The target's Asp110 sits in a loop crowded with prolines, a lone negative charge among stiff, greasy neighbors. That loop, running from Asp105 to Val114, forms one side of the site. Beside it lies a strand from Phe91 to Ser95, and Glu37, on another strand, adds a second acidic spot. The target is TssJ, the outer-membrane lipoprotein of the bacterial type VI secretion system, here from Candidatus Paracaedibacteraceae.

Target sequence: MRHFLSVLSATVIMASCTPDAVTSAASLSVAKVWLQEVQFNVAQNMNENAPVSVKVVIVHDADLYKKMGKLTAAQYFDQEANLQADHAGQFEVFSAEIVPGQKNDPLPVDPSDVNAVGIWVFGRYASPGPHRQKIGTDRIVQLEMLKKDFKVKTIKP

The binder is a small helical protein of 71 residues.

Starting binder sequence: MSRLYRVYWRLREIYRRRYGPEARALVREVLRARGYTNWGTLEEVRDAYRELLRLRGFGEIVAAVEREEAA

Predicted complex (target, then binder):
């Protein structure tokens, strides 16, 4: 019943310009958050020698998850206070300030609700670009913090 | 790793061994009681586990962990 196998049928979501994404509004499945920790590997020239704010966002609502997937990091940071006011209880945020040239502690991910639709990571770089990445089911990831963007690397699946 | 991270890890492991995965569910509740909402820096999460352990009567264990990691 609960396992159900049929739950995964949502994999047929299609991105279509015609129309609208009405048919692709199939619900995103809620799944266990496996992520425990985000590590940082920081290039000496990260963000052209300026700090980057990183936020790991655990999202518990499907519409909010899709909305956040359309935001750049700059937009997310600018809108976060309004999102917290409008969507209280629908997401949790784990935050770190990453500084080039220093050791940066890992960021624990320890949500109050381990059932989520998905996880976004935003890194507020100065350069243009989304600066947004998905995290799936890995238990430990490392963010490779580069000059103008970051990448996600699996450490422990 | 910093003292902050080592204290966090030790307090978290002590709490989780005694109370299982529910430790994750209580962190947000403690943060809200302390006036935080969707905020979870390393420092705040460490503080949440310290408070959880103190409320459960393990204040001396918390003090011992913090003293040991200060060395």
């Amino acid at each position: 019943m609960r396992h159900f196998l049929s739950v995964l049928s949502a994999t047929v979501i299609m991105a279509s310009c015609t129309p609208d994404a009405v048919t692709s509004a199939a619900s995103l499945s809620v799944a266990k958050v496996w992520l425990q920790e985000v590590q940082f590997n920081v290039a000496q020239n990260m963000n052209e020698n300026a700090p980057v704010s990183v936020k790991v966002v655990i999202v518990h609502d499907a519409d909010l998850y899709k909305k956040m997937g359309k935001l750049t990091a700059a937009q997310y940071f600018d809108q976060e206070a309004n999102l917290q006011a409008d969507h209280a209880g629908q997401f949790e945020v784990f935050s770190a300030e990453i500084v080039p040239g220093q050791k940066n502690d890992p960021l624990p991910v320890d949500p109050s609700d381990v059932n989520a639709v998905g996880i976004w990571v935003f890194g507020r770089y100065a350069s243009p670009g989304p600066h947004r990445q998905k995290i799936g089911t890995d238990r430990i990831v490392q963010l490779e913090m580069l000059k103008k963007d970051f990448k996600v690397k699996t450490i422990k699946p | 790793m910093s003292r902050l991270y080592r204290v966090y890890w030790r307090l978290r492991e002590i709490y989780r061994r005694r109370y299982g995965p529910e430790a994750r569910a209580l962190v947000r509740e403690v943060l809200r009681a302390r006036g935080y909402t969707n905020w979870g820096t390393l420092e705040e999460v460490r503080d949440a586990y310290r408070e959880l352990l103190r409320l459960r009567g393990f204040g001396e264990i918390v003090a011992a962990v913090e003293r040991e990691e200060a060395a």

In the starting model, the binder's Arg24 forms a salt bridge with the target's Asp110, and its Tyr49 hydrogen-bonds to the same residue. The binder's Tyr5 hydrogen-bonds to Glu37, while its Tyr8 and Leu42 lie against Pro108. Nothing here was tested in a lab: the structures are computed, and so is every effect, judged from how a model scored the interface. Each variant is compared with the parent, meaning the best design so far.

### A25H and Y49L

Binding to the target under A25H and Y49L was predicted to be impaired, so the parent stayed as it was. Ala25, on the binder's helix 2, had only grazed the target's Ser112. Tyr49, on helix 3, had hydrogen-bonded to Asp110 and rested on it. The model could not place either new side chain with confidence. Leucine has no polar group to offer an aspartate, which may be part of the cost, though the two edits were not separated.

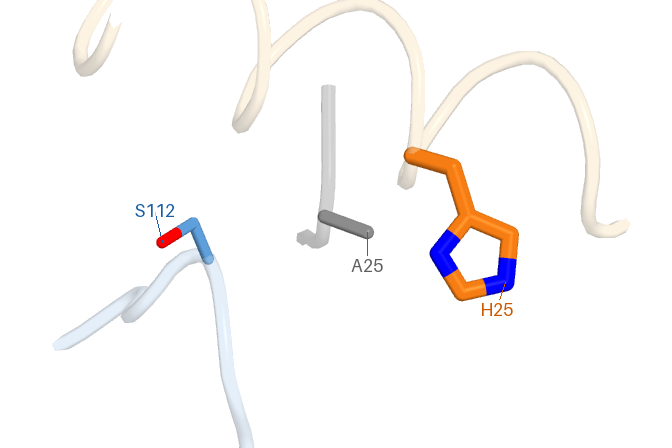
A25H, old side chain gray and new one orange, near the target's Ser112 in blue, with the variant laid onto the earlier design's pose. Only one of the repeated predictions is pictured each time, with dashes for its possible hydrogen bonds; the description keeps to bonds found in a majority of the models.

### G40P and R46E

Carrying G40P and R46E, the binder formed an interaction with the target that was predicted to be weaker than the parent's. Neither edit was kept. Gly40, in the loop before helix 3, had paired backbone to backbone with the target's Val93. Arg46, on helix 3, had no lasting contact. The variant's pose was too uncertain to read. Proline's backbone is stiffer and less able to hydrogen-bond, a likely handicap at position 40, but R46E may also have contributed.

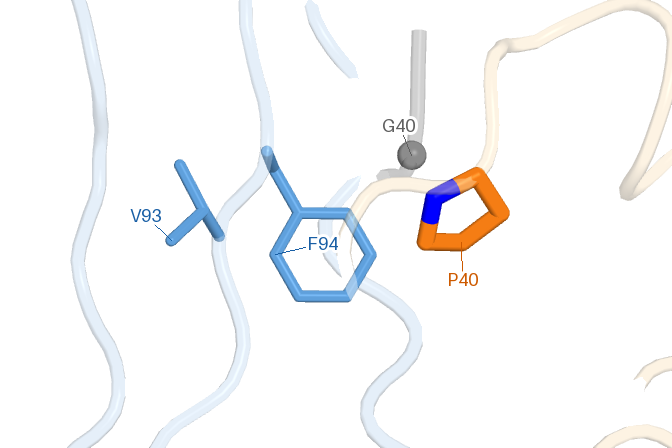
G40P beside the target's Val93 and Phe94.

### A25H and W39Q

Here is the call for A25H and W39Q: binding was predicted to be down, and the parent was unchanged. Ala25 again began with just a light touch on Ser112. Trp39, in the loop before helix 3, made only passing contact with the target's Lys55 and Val93. Neither replacement settled into a trustworthy position. Glutamine lacks tryptophan's broad aromatic surface, which may have mattered, but this pair cannot show which edit did the harm.

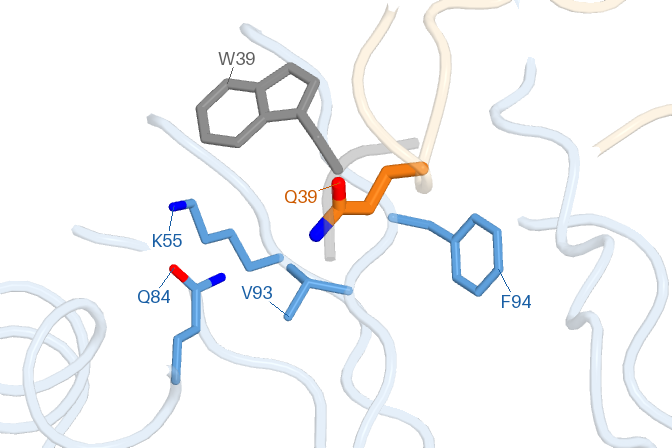
W39Q with the target's Lys55, Gln84, Val93 and Phe94.

### V45Q

With V45Q, the binder was expected to bind much more tightly, and the edit was carried forward into a new parent. Val45, on helix 3, had only brushed the target's Asp110; Gln45 lay against Phe94 instead. Elsewhere, the binder's Trp9 now rested on Pro108, Trp39 paired through its backbone with Val93, and Thr41 met Ser95. Arg28 lost its contact with Ser112. Glutamine's longer side chain probably helped it reach Phe94. Since this edit was made alone, the predicted gain belongs to it.

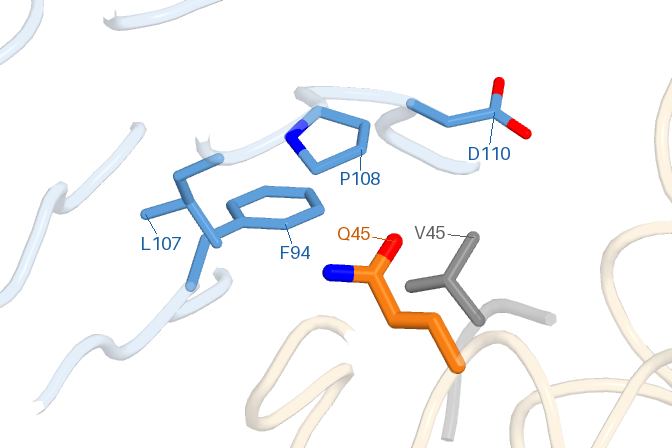
V45Q among the target's Phe94, Leu107, Pro108 and Asp110.

### L4F and Y49Q

Binding to the target under L4F and Y49Q was predicted to be badly impaired, and the parent was retained. Leu4, on helix 1, had skimmed the target's Asp105, while Tyr49 still hydrogen-bonded to Asp110. Neither new side chain could be placed reliably. Glutamine is polar, as tyrosine is, but it has no aromatic ring, so polarity alone may not be enough at position 49. L4F could share the blame.

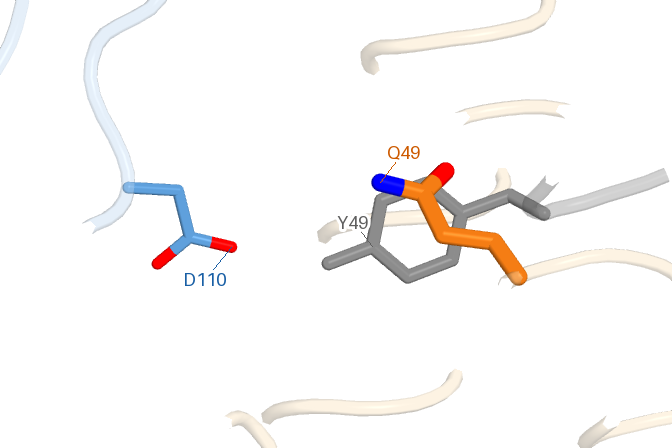
Y49Q and the target's Asp110.

### Y5R

Carrying Y5R, the binder formed an interaction with the target that was predicted to be far weaker than the parent's. The edit was dropped. Tyr5, on helix 1, had hydrogen-bonded to the target's Glu37 and leaned on Pro106. An arginine could in principle pair with Glu37 by charge, yet the model gave it no dependable position. The contacts therefore do not say why the prediction fell.

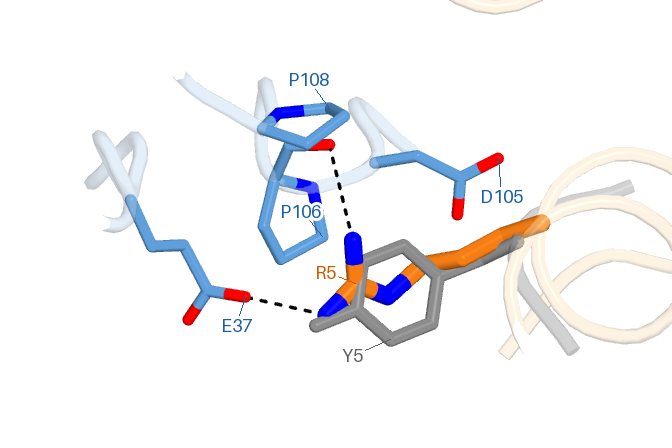
Y5R with the target's Glu37, Asp105, Pro106 and Pro108.

### L4W and R16Y

Here is the call for L4W and R16Y: binding was predicted to be sharply down, leaving the parent in place. Arg16, on helix 1, had formed a salt bridge with the target's Asp110, and Leu4 had lightly touched Asp105. Trp4 and Tyr16 held no lasting contact with the target, and the binder's Trp39 came away from Glu92. Tyrosine lacks arginine's positive charge, so the lost salt bridge is a reasonable suspect, though L4W was changed at the same time.

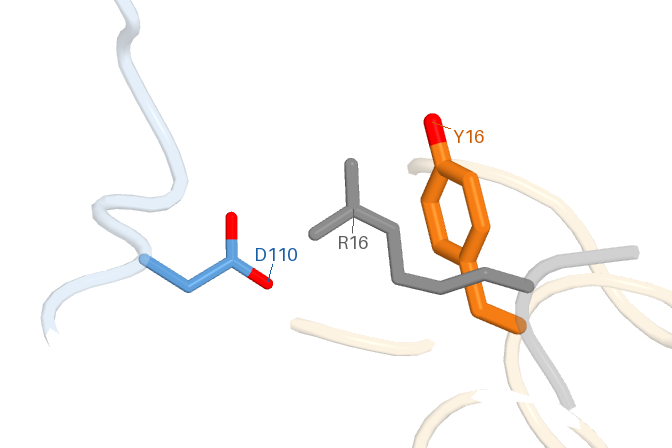
R16Y and the target's Asp110.

### Y5R and L42V

With Y5R and L42V, the binder was expected to bind much less tightly, so both edits were set aside. Tyr5 had its hydrogen bond to Glu37 and its contact with Pro106; Leu42, on helix 3, had rested on Asp105 and Pro108. The new contacts could not be read with confidence. Valine is shorter than leucine and may fill that spot poorly, but Y5R had already looked very costly alone, so L42V's share is unknown.

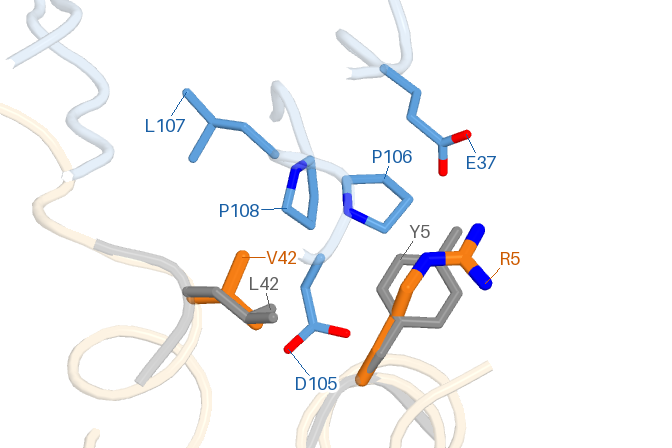
Y5R and L42V with the target's Glu37, Asp105, Pro106, Leu107 and Pro108, the variant laid onto the earlier design's pose.

### Y8L and L42V

Binding to the target under Y8L and L42V was predicted to be severely impaired, and the parent carried on. Tyr8, on helix 1, and Leu42, on helix 3, had both pressed against the target's Pro108, and Leu42 also met Asp105. Neither substitute had a reliable pose. Both edits trimmed side chains facing the same proline, so lost contact surface is a fair inference. How much each one cost cannot be told.

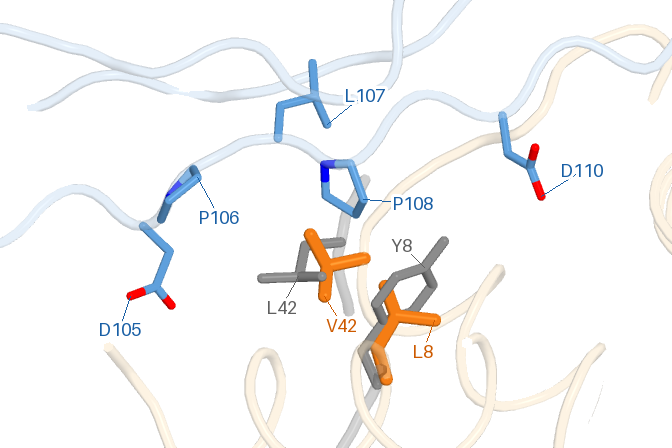
Y8L and L42V around the target's Asp105, Pro106, Leu107, Pro108 and Asp110.

### Y15L and R32E

Carrying Y15L and R32E, the binder formed an interaction with the target that was predicted to be stronger than the parent's. Both edits were carried forward. Tyr15, on helix 1, and Arg32, on helix 2, had no lasting contact with the target, and neither did Leu15 or Glu32. The contacts do not explain the gain, and the edits were not tried apart.

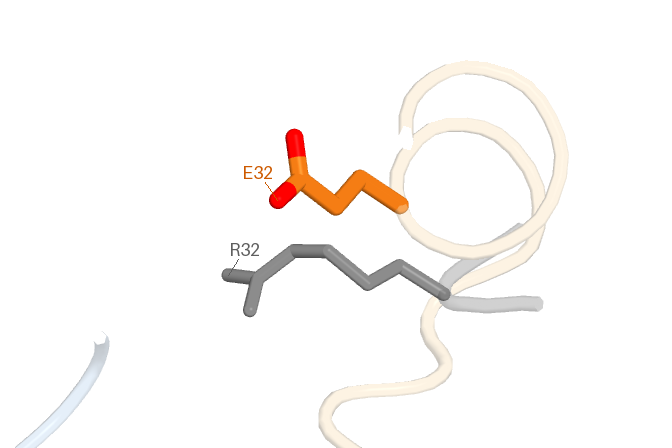
R32E, with the old binder laid onto the new pose and no target residue close enough to be drawn.

### Y5R and A64E

Here is the call for Y5R and A64E: binding was predicted to be far down, and neither edit was adopted. In this parent, Tyr5 kept its hydrogen bond to Glu37 and touched Pro108 as well as Pro106. Ala64, on helix 4, had no steady contact with the target. The model was unsure of both replacements, so the contacts offer no firm reason.

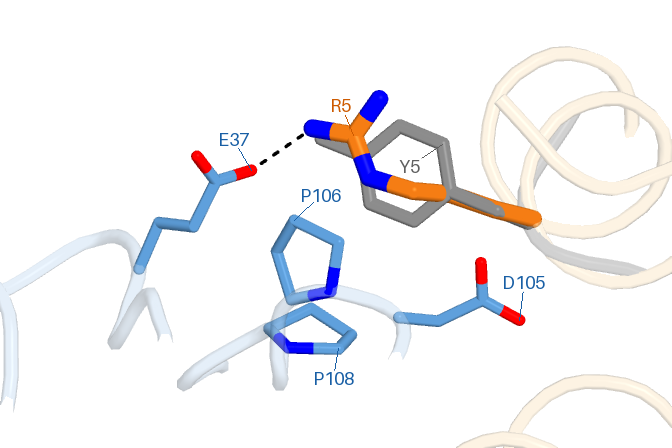
Y5R with the target's Glu37, Asp105, Pro106 and Pro108.

### L42P and Y49D

With L42P and Y49D, the binder was expected to bind much less tightly, and the parent held. Leu42 had rested on Asp105 and Pro108, and Tyr49 had hydrogen-bonded to Asp110. The new pose was not dependable. Aspartate would bring a negative charge towards the target's own aspartate, and like charges repel. That is a plausible cost, but proline in helix 3 could be another.

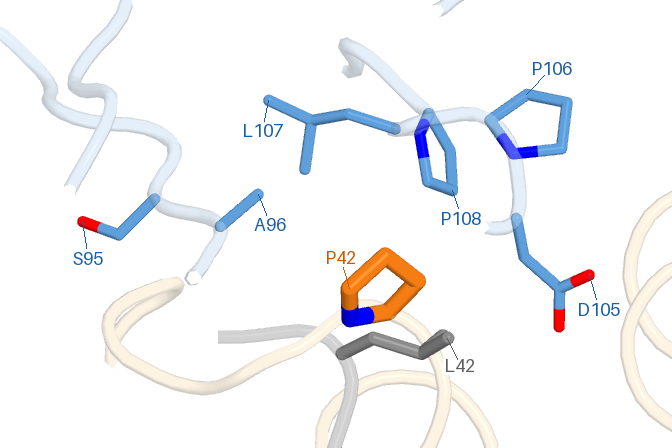
L42P near the target's Ser95, Ala96, Asp105, Pro106, Leu107 and Pro108.

### Y5R, on the current parent

Binding to the target under Y5R alone was predicted to be strongly impaired, so Tyr5 stayed in the parent. This time the new contacts were clear. Arg5 replaced the hydrogen bond to Glu37 with a salt bridge and kept Pro106, but not Pro108. The binder's Arg28 gained a salt bridge with Glu92 and a contact with Ser112, while Trp9 left Pro108. These contacts look favorable on balance, so they do not account for the predicted drop.

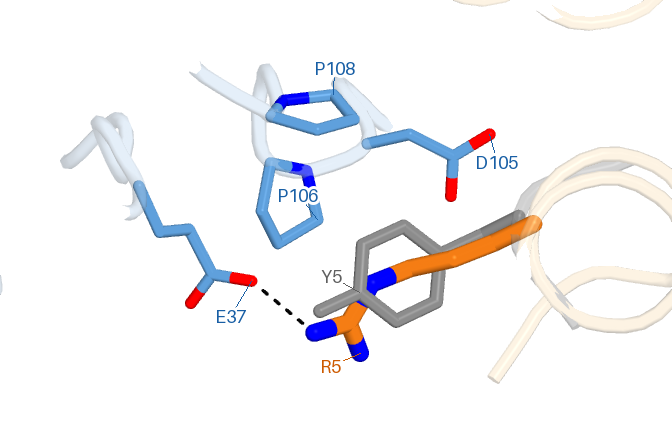
Y5R with the target's Glu37, Asp105, Pro106 and Pro108.

### Y5R and L52A

Carrying Y5R and L52A, the binder formed an interaction with the target that was predicted to be stronger than the parent's, and both edits were carried forward. Arg5 again made a salt bridge with Glu37 and touched Pro106. Position 52, on helix 3, had no steady target contact before or after. In the loop before helix 3, the binder's Thr37 gained contacts with Gln84 and Phe91, including a side-chain hydrogen bond to Phe91's backbone. Trp9 lost Pro108 and Asn38 lost Val93.

Y5R alone had just looked poor on the same parent, so adding L52A made the difference there. The contacts do not show how, and L52A was not tried alone.

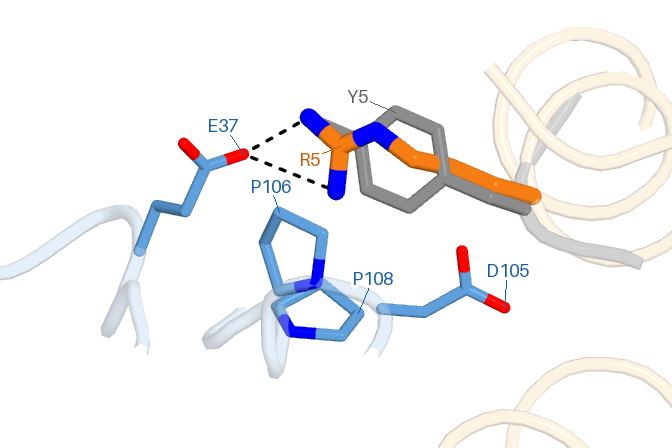
Y5R with the target's Glu37, Asp105, Pro106 and Pro108.

### Y8K and R12L

Here is the call for Y8K and R12L: binding was predicted to be steeply down, and the parent was untouched. Tyr8 had covered Pro108. Arg12, also on helix 1, had formed a salt bridge with Asp110 and hydrogen-bonded through its side chain to Val109's backbone. Neither new residue was confidently placed. Leucine can make neither of Arg12's polar contacts, a likely loss, though Y8K also removed an aromatic ring.

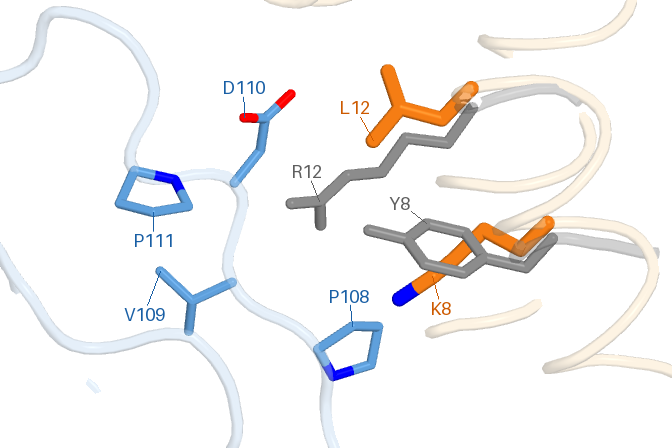
Y8K and R12L with the target's Pro108, Val109, Asp110 and Pro111, the variant laid onto the earlier design's pose.

### T37H

With T37H, the binder was expected to bind much less tightly, and Thr37 was kept. That threonine had touched Gln84, Phe91, Glu92 and Val93, hydrogen-bonded through its side chain to Phe91's backbone, and paired backbone to backbone with Val93. His37 held none of this. Arg12 and Arg24 also lost their hydrogen bonds to the backbones of Val109 and Asp110. Histidine is bulkier than threonine and may simply not fit.

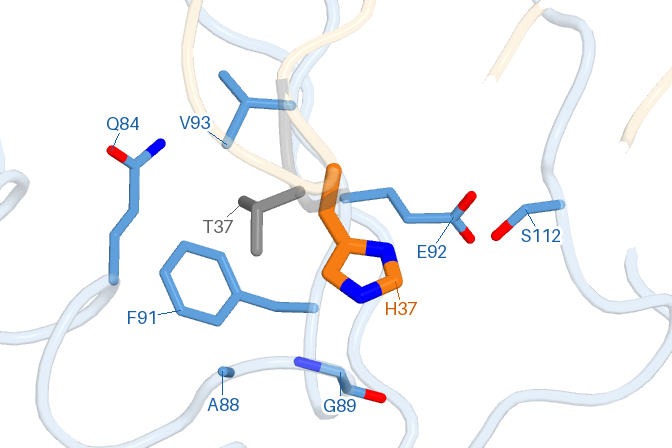
T37H with the target's Gln84, Ala88, Gly89, Phe91, Glu92, Val93 and Ser112.

### R5Y and Q45V

Binding to the target under R5Y and Q45V was predicted to be impaired, so Arg5 and Gln45 remained. Tyr5 recovered its hydrogen bond to Glu37 and its contact with Pro108, and the binder's Met1 and Ser2 gained contacts with Pro106 and Asp105. Val45, however, held nothing, where Gln45 had touched Phe94 and hydrogen-bonded to Pro108's backbone. Thr37 also lost its bonds to Phe91 and Val93. Valine's side chain cannot hydrogen-bond, which may explain part of the drop, but the two edits came together.

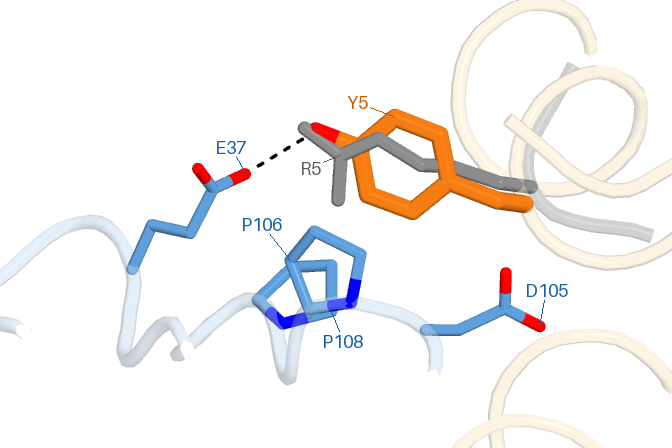
R5Y with the target's Glu37, Asp105, Pro106 and Pro108.

### R24Q

Carrying R24Q, the binder formed an interaction with the target that was predicted to be far weaker than the parent's, and Arg24 stayed. On helix 2, it had formed a salt bridge with Glu92, hydrogen-bonded to Asp110's backbone, and rested on Asp110 and Val114. Gln24 had no dependable pose. Glutamine is polar but uncharged, so it cannot replace the salt bridge, a probable reason for the fall.

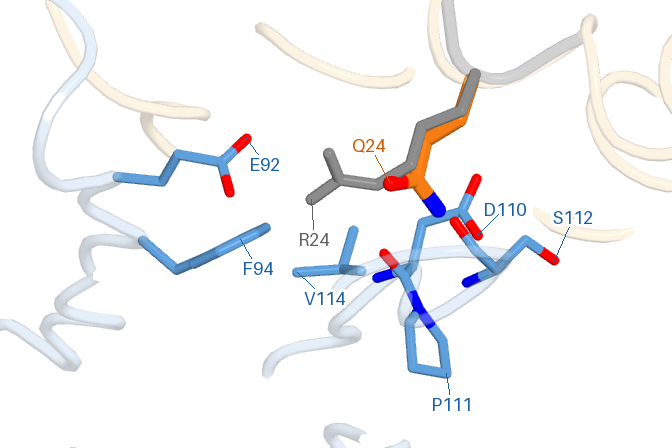
R24Q with the target's Glu92, Phe94, Asp110, Pro111, Ser112 and Val114, the variant laid onto the earlier design's pose.

### What this target wants

The best design by prediction was the parent that R24Q failed to improve. It carries Y5R, Y15L, R32E, V45Q and L52A, and is predicted to bind far better than the start.

Final binder sequence: MSRLRRVYWRLREILRRRYGPEARALVREVLEARGYTNWGTLEEQRDAYREALRLRGFGEIVAAVEREEAA

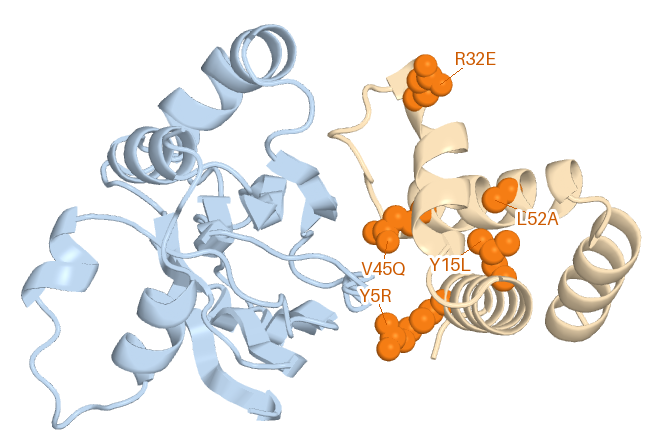
The whole final complex, target pale blue and binder pale orange, with side chains that differ from the start as orange spheres.

The predictions favor positive charge facing the target's acidic residues. Arg24 has the clearest support, because losing it alone was very costly. Arg12 and Arg16 both pair with Asp110, but each was replaced only alongside another edit. Arg5 pairs with Glu37, yet it helped only when L52A came with it; a salt bridge in the model is no guarantee of a better design.

Along the strand, the predictions favor a small Thr37 that can bond to Phe91 and Val93, and a long, polar Gln45 that reaches Phe94. Gly40 also pairs with Val93, and proline there is best avoided, with some doubt because R46E accompanied it.

Against the proline-rich loop, Tyr8 and Leu42 supply surface for Pro108, and Tyr49 hydrogen-bonds to Asp110. Every replacement tried at these three positions went with a predicted loss, but always in company, so keeping them is prudent rather than proven. Finally, Y15L with R32E shows that edits away from the interface can matter in the predictions, even when the contacts give no reason.